# Nanobody variants against a Cohnella IDEAL domain-containing protein

The target is an IDEAL domain-containing protein from Cohnella.

Target sequence: MNRYEKRIDGLRAVEVLCYSVCLHLLIEEQRANLAAKAALIDLYADERFWELEGRDRECRVRQLAVSRSIQAMQNR

Starting nanobody, numbered sequentially: QVQLVETGGGLVQPGGSLRLSCTASGFSASVYDMNWVRQAPGKGLEWLSSIGVLFGFITYADSVKGRFTISRDNAKNTLYLQMNSLQPDDTAVYFCARGKLDATLGGFDYWGQGTQVTVSS

No experiment stands behind these structures or binding outcomes; all are predictions.

## V53D/L101W

How does V53D/L101W affect the thermodynamic favourability of binding?

Prediction: It goes down sharply. In the starting binder, Val53 in CDR2 touches target Ile8, while Leu101 in CDR3 nestles against target Ile8, Ile41 and Tyr44. The variant cannot be placed reliably, and either mutation could be responsible. The start remains the running best.

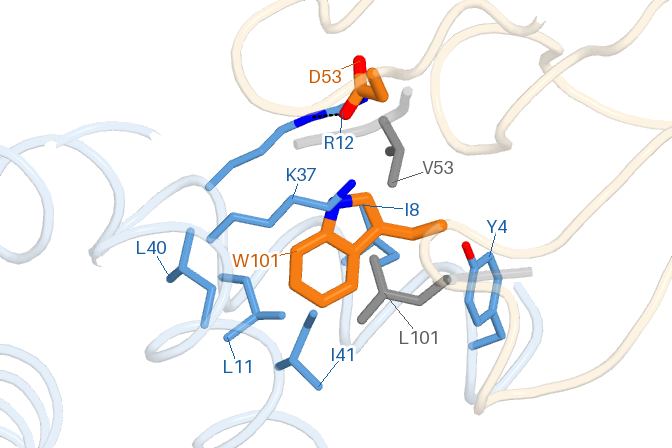
V53D/L101W near target Tyr4, Ile8, Arg12 and Ile41, with old side chains gray, new ones orange and target residues blue. These views use one predicted model apiece and draw its polar contacts as dashes; some don't hold up in repeat predictions, and the text doesn't count them.

## Y32K/V53Q

Where does Y32K/V53Q belong: stronger binder, weaker binder, or no change?

Prediction: Much weaker binder. The binder's Tyr32 in CDR1 hydrogen-bonds to target Asn2 and Glu5 and rests against target Tyr4. Losing its ring may explain the uncertain placement, though V53Q could contribute.

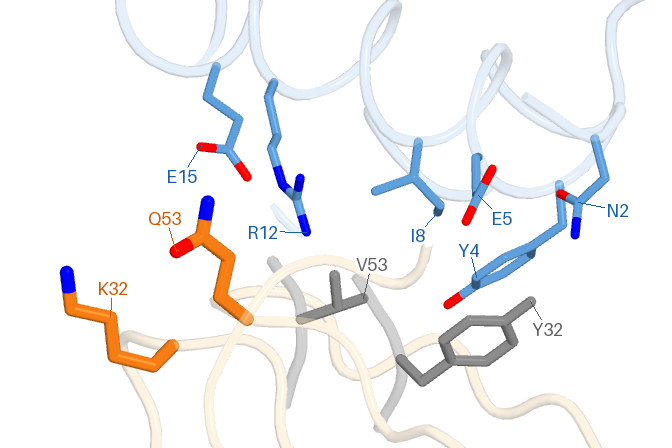
Y32K/V53Q beside target Asn2, Tyr4, Glu5, Ile8 and Arg12.

## G99R

Does G99R improve binding, or is it a liability?

Prediction: It's a serious liability. The binder's Gly99 in CDR3 only grazes target Tyr4, so its contacts do not explain why the complex becomes uncertain. Arginine may crowd or reshape the loop.

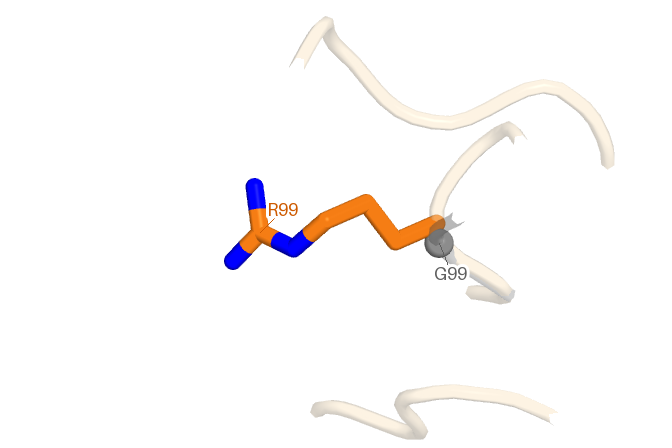
G99R laid onto the earlier design's pose, with no target residue close enough to draw.

## Y32T

How is binding affected by Y32T?

Prediction: Very negatively. No dependable complex emerges. Threonine keeps a hydroxyl but is probably too short to reach target Asn2 and Glu5 as the binder's tyrosine does.

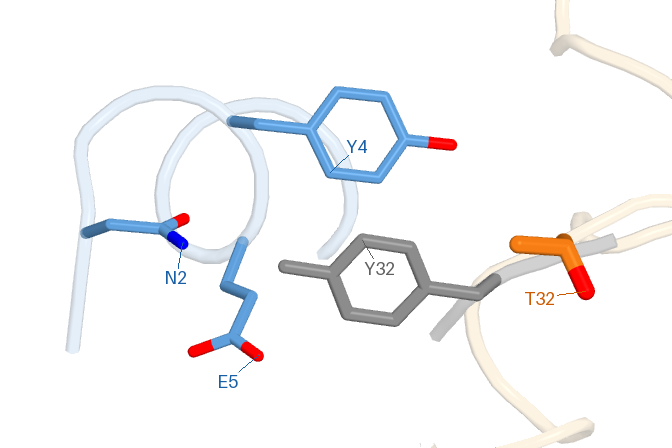
Y32T facing target Asn2, Tyr4 and Glu5.

## L54K

Is L54K expected to increase affinity for the target?

Prediction: No; a large decrease is expected. The binder's Leu54 in CDR2 lies against target Leu11 and Leu40. Lysine gives no trustworthy arrangement, plausibly because burying a charge among leucines is costly.

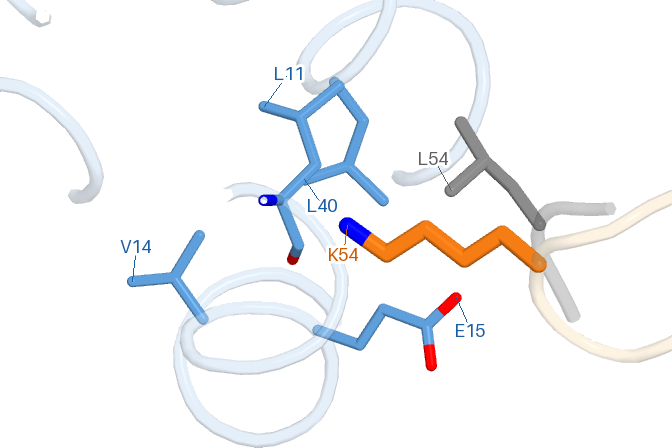
L54K laid onto the earlier pose, near target Leu11, Glu15 and Leu40.

## G99A/D102I

What does G99A/D102I do to the favourability of binding?

Prediction: It goes down steeply. The binder's Asp102 in CDR3 touches target Ile41, seemingly a suitable neighbour for isoleucine, yet the variant finds no convincing fit. The loop may need glycine at 99, but the two effects cannot be separated.

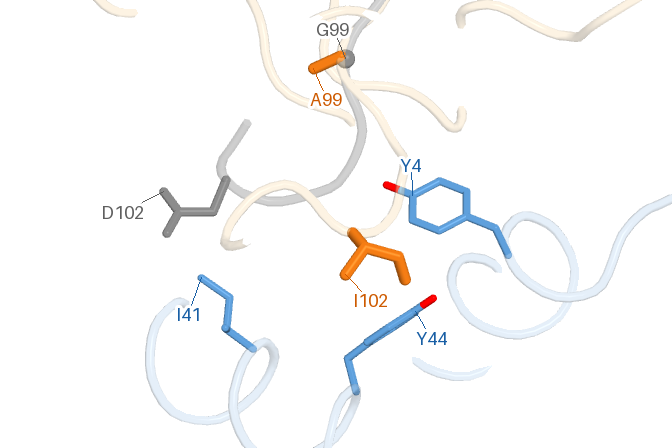
G99A/D102I laid onto the earlier pose, near target Tyr4, Ile41 and Tyr44.

## K100R/L101N

Is K100R/L101N a stronger binder, a weaker binder, or no different?

Prediction: A far weaker binder. The binder's Lys100 leans on target Tyr4, to which the backbone of binder Leu101 hydrogen-bonds. The variant's placement is unreliable. Arginine preserves the charge, so polar asparagine at a hydrophobic patch is the likelier culprit, though it is not tested alone.

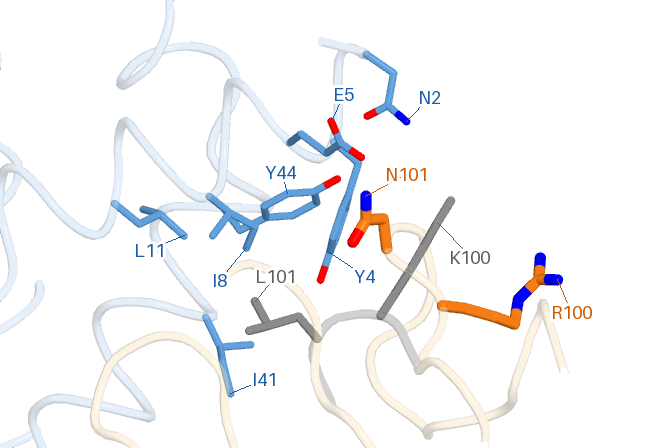
K100R/L101N laid onto the earlier pose, near target Tyr4, Ile8, Ile41 and Tyr44.

## Y32L

Is Y32L an improvement or a liability?

Prediction: It's a major liability. Leucine's side chain cannot hydrogen-bond to target Asn2 or Glu5, and no clear binding mode remains. Hydrophobicity alone seems insufficient here.

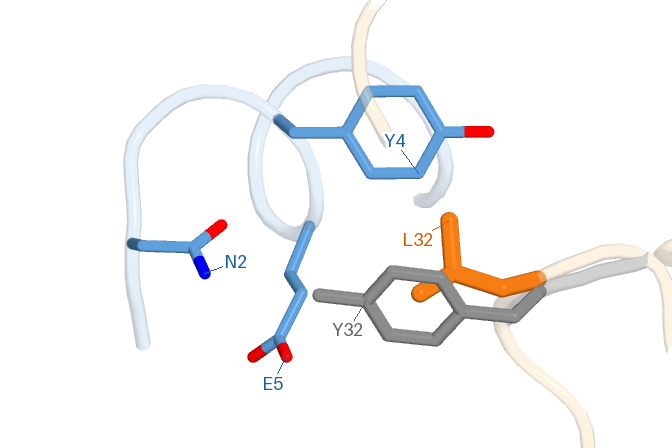
Y32L laid onto the earlier pose, beside target Asn2, Tyr4 and Glu5.

## K100F/D102V

How is binding affected by K100F/D102V?

Prediction: It isn't, really. The binder's Phe100 meets target Tyr4 as lysine does, and its Val102 touches target Tyr44 instead of Ile41. Binder Leu54 also gains contact with target Glu15, and binder Leu105 with target Tyr4 and Tyr44. Extra contacts need not make a better design, and neither mutation is kept.

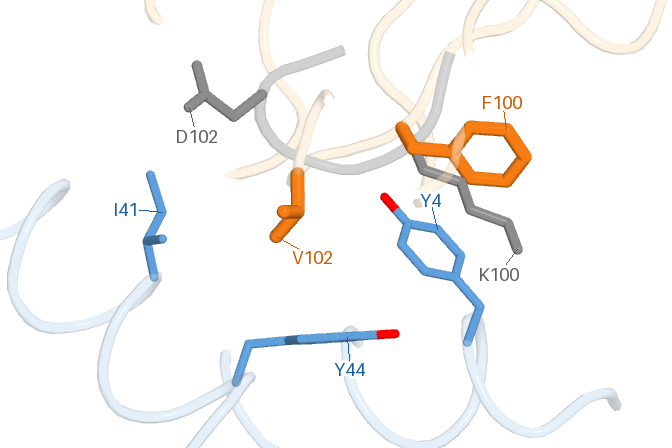
K100F/D102V with target Tyr4, Ile41 and Tyr44.

## L101G

Should L101G raise affinity?

Prediction: No; a steep fall is expected. Glycine removes the side chain lying against target Ile8, Ile41 and Tyr44, and the binder has no settled position. Lost hydrophobic contact and a floppier loop are both plausible causes.

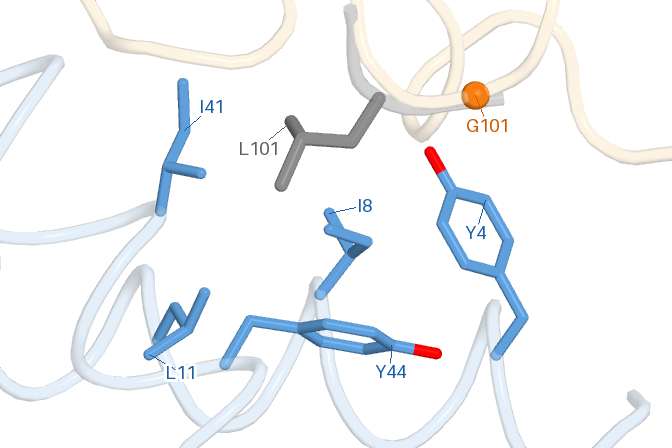
L101G opposite target Tyr4, Ile8, Ile41 and Tyr44.

## Y32H/G99A

How does the favourability of binding respond to Y32H/G99A?

Prediction: It drops greatly. Both binder positions border target Tyr4, and the new geometry is uncertain. Histidine may not reproduce tyrosine's hydrogen bonds to target Asn2 and Glu5, or alanine may disturb CDR3.

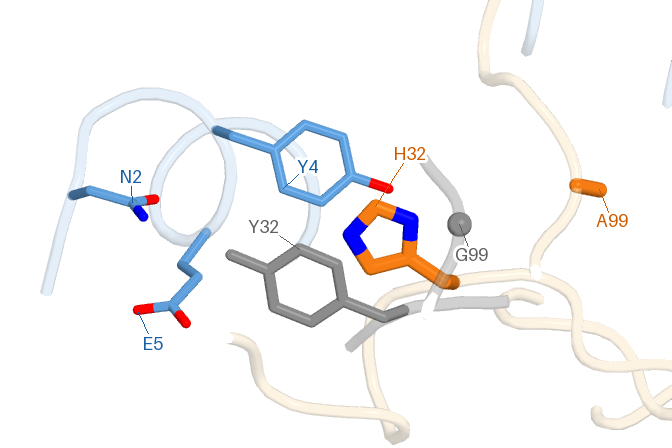
Y32H/G99A near target Asn2, Tyr4 and Glu5.

## V53K

Which bin takes V53K: stronger binder, weaker binder, or no change?

Prediction: Much weaker binder. Besides touching target Ile8, the binder's Val53 hydrogen-bonds through its backbone to target Arg12. Lysine yields no credible complex, perhaps because that arginine repels it.

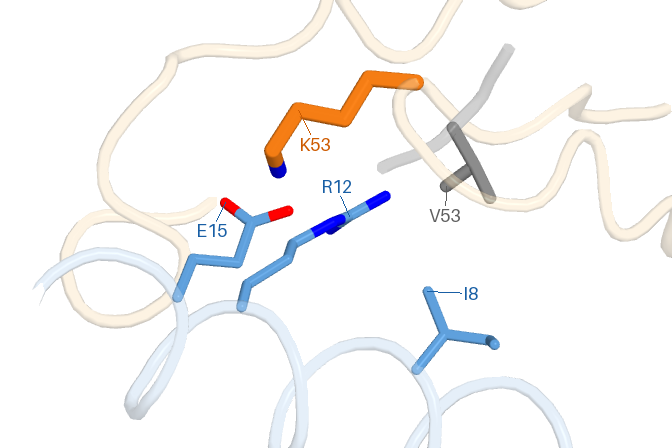
V53K beside target Ile8, Arg12 and Glu15.

## F55L/L105I

Does F55L/L105I improve binding, or is it a liability?

Prediction: It improves binding. In CDR2, the binder's Leu55 keeps phenylalanine's backbone hydrogen bond to target Glu15 and its contacts with target Glu15, Ala36, Lys37 and Leu40, but loses Tyr19. In CDR3, binder Ile105 reaches target Tyr4 and Tyr44, whereas leucine has no lasting contact.

Elsewhere, binder Leu54 now touches target Arg12, while binder Val53 loses its hydrogen bond to that residue. Binder Val31 and Phe57 let go of target Ile8 and Lys37, respectively. Neither mutation can be credited alone, and both enter the running best.

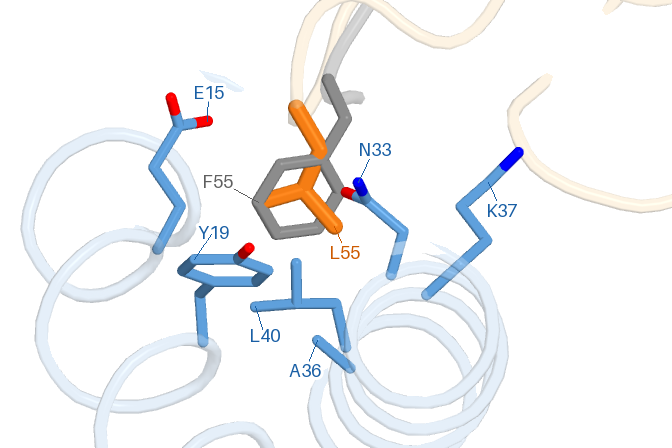
F55L among target Glu15, Tyr19, Ala36, Lys37 and Leu40.

## V53Y

How is binding affected by V53Y?

Prediction: Very negatively. The binder's Tyr53 touches target Ile8 just as valine does, so the contacts leave this unexplained. The ring may be too bulky.

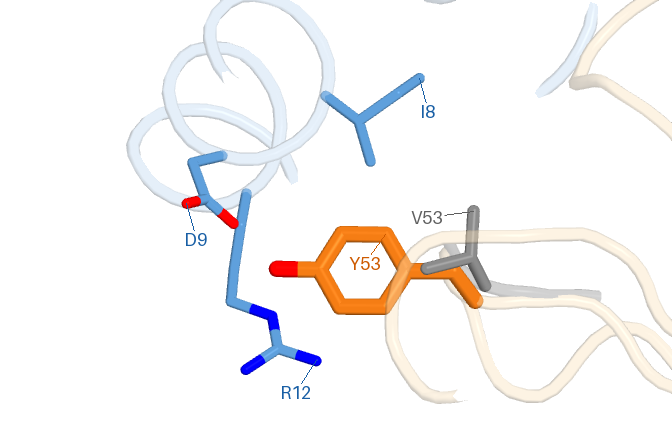
V53Y near target Ile8, Asp9 and Arg12.

## V31Y

Is V31Y expected to increase affinity?

Prediction: Yes, an increase is expected. In the running best, Val31 in CDR1 touches only target Glu5. Tyrosine spreads across target Met1, Glu5, Ile8 and Asp9 and hydrogen-bonds to Asp9, suggesting that a ring with a polar tip suits this mixed surface.

Binder Val53 regains its backbone bond to target Arg12, binder Leu54 leaves that arginine, and binder Phe57 returns to target Lys37. V31Y is carried forward.

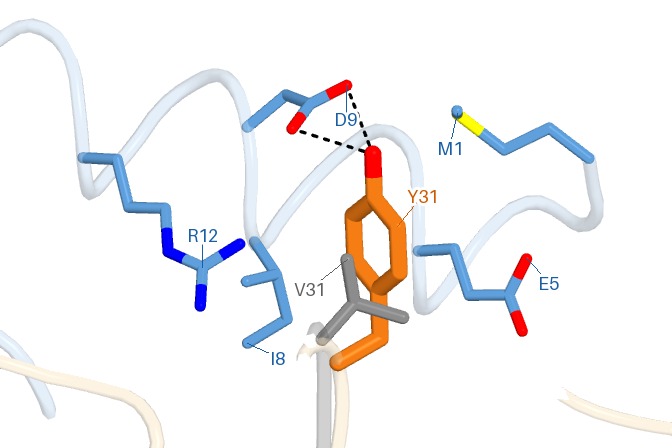
V31Y with target Met1, Glu5, Ile8 and Asp9.

## L54K on V31Y/F55L/L105I

How does L54K affect the favourability of binding in this background?

Prediction: It goes down sharply. The binder's Leu54 now contacts target Glu15 as well as Leu11 and Leu40, yet lysine again leaves the placement doubtful. The nearby acid apparently cannot compensate for the hydrophobic surroundings.

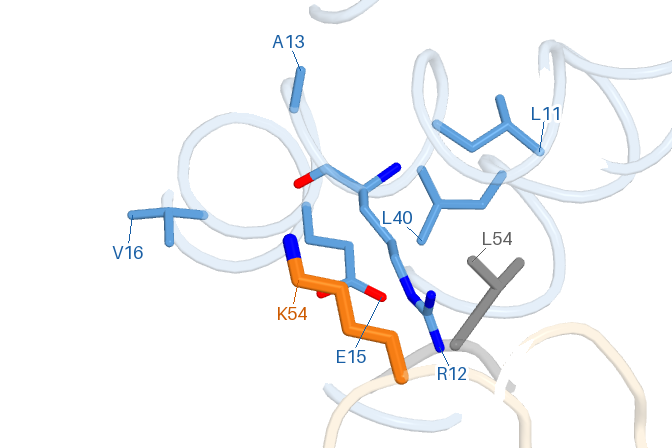
L54K laid onto the earlier pose, near target Leu11, Arg12, Glu15 and Leu40.

## L55D

Does L55D count as a stronger binder, a weaker binder, or no change?

Prediction: A far weaker binder. No reliable structure results. Aspartate would bring negative charge close to target Glu15 and the nonpolar Ala36 and Leu40, probably outweighing any attraction to target Lys37.

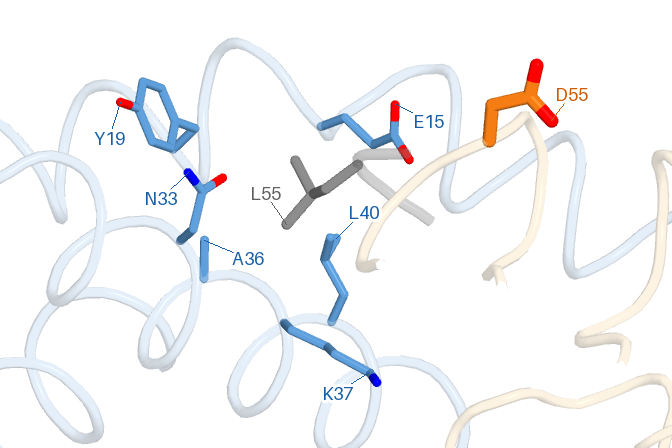
L55D laid onto the earlier pose, among target Glu15, Ala36, Lys37 and Leu40.

## L55V

Does L55V help binding, or is it a liability?

Prediction: It's a liability. The binder's Val55 retains the contact and backbone hydrogen bond with target Glu15 but no longer reaches target Ala36, Lys37 or Leu40. The setback is milder than with aspartate and suggests that length matters alongside hydrophobicity.

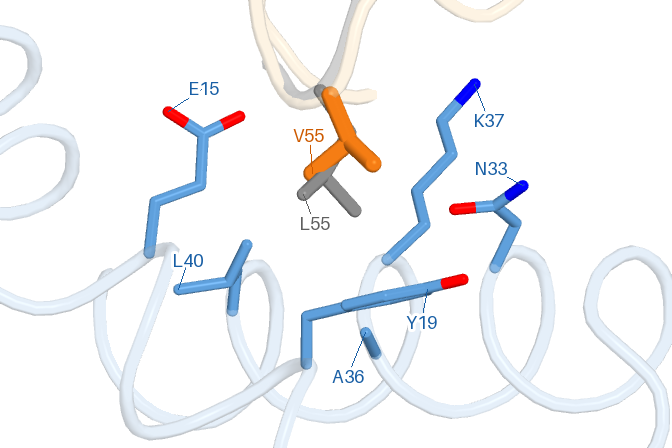
L55V with target Glu15, Ala36, Lys37 and Leu40.

## V53E

How is binding affected by V53E?

Prediction: Positively. The binder's Glu53 keeps the contact with target Ile8 and the backbone bond to target Arg12, and adds a hydrogen bond to target Tyr4. Glutamate plausibly offers reach without tyrosine's bulk and, unlike lysine, a charge that complements the arginine. The related aspartate and glutamine appear only alongside other mutations, so their own effects are unknown. V53E joins the running best.

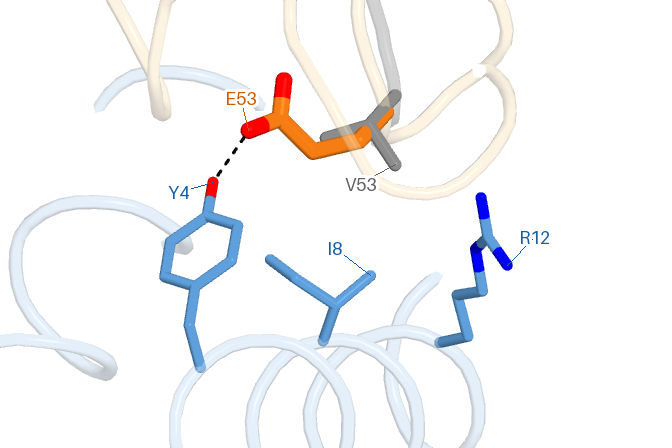
V53E beside target Tyr4, Ile8 and Arg12.

## V31Y/V53E/F55L/L105I

The overall best design combines these mutations and is predicted to bind far better than the start, with a confidently modelled interface.

Final sequence: QVQLVETGGGLVQPGGSLRLSCTASGFSASYYDMNWVRQAPGKGLEWLSSIGELLGFITYADSVKGRFTISRDNAKNTLYLQMNSLQPDDTAVYFCARGKLDATIGGFDYWGQGTQVTVSS

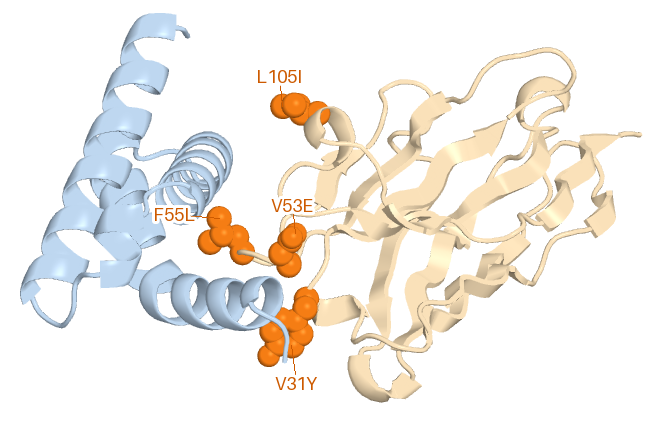
The final complex, with the target pale blue, the binder pale orange and side chains that differ from the start as orange spheres.

## What this target wants from a binder

In CDR1, the predictions favour tyrosines at binder positions 31 and 32, which cover the target's N-terminal end and hydrogen-bond to its Asn2, Glu5 and Asp9. In CDR2, they favour glutamate at 53 to reach target Tyr4, leucine at 54 against target Leu11 and Leu40, and a hydrophobic residue at 55 long enough to meet target Ala36, Lys37 and Leu40. Binder Phe57 extends that contact, while backbone hydrogen bonds hold target Arg12 and Glu15.

In CDR3, they favour glycine at 99 and leucine at 101, the latter against target Ile41 and Tyr44. K100F/D102V is tolerated, and isoleucine at 105 is supported only together with F55L.

The predictions argue against replacing the binder's Tyr32, stripping the side chain from 101, or placing arginine at 99, lysine or tyrosine at 53, lysine at 54, or aspartate or valine at 55.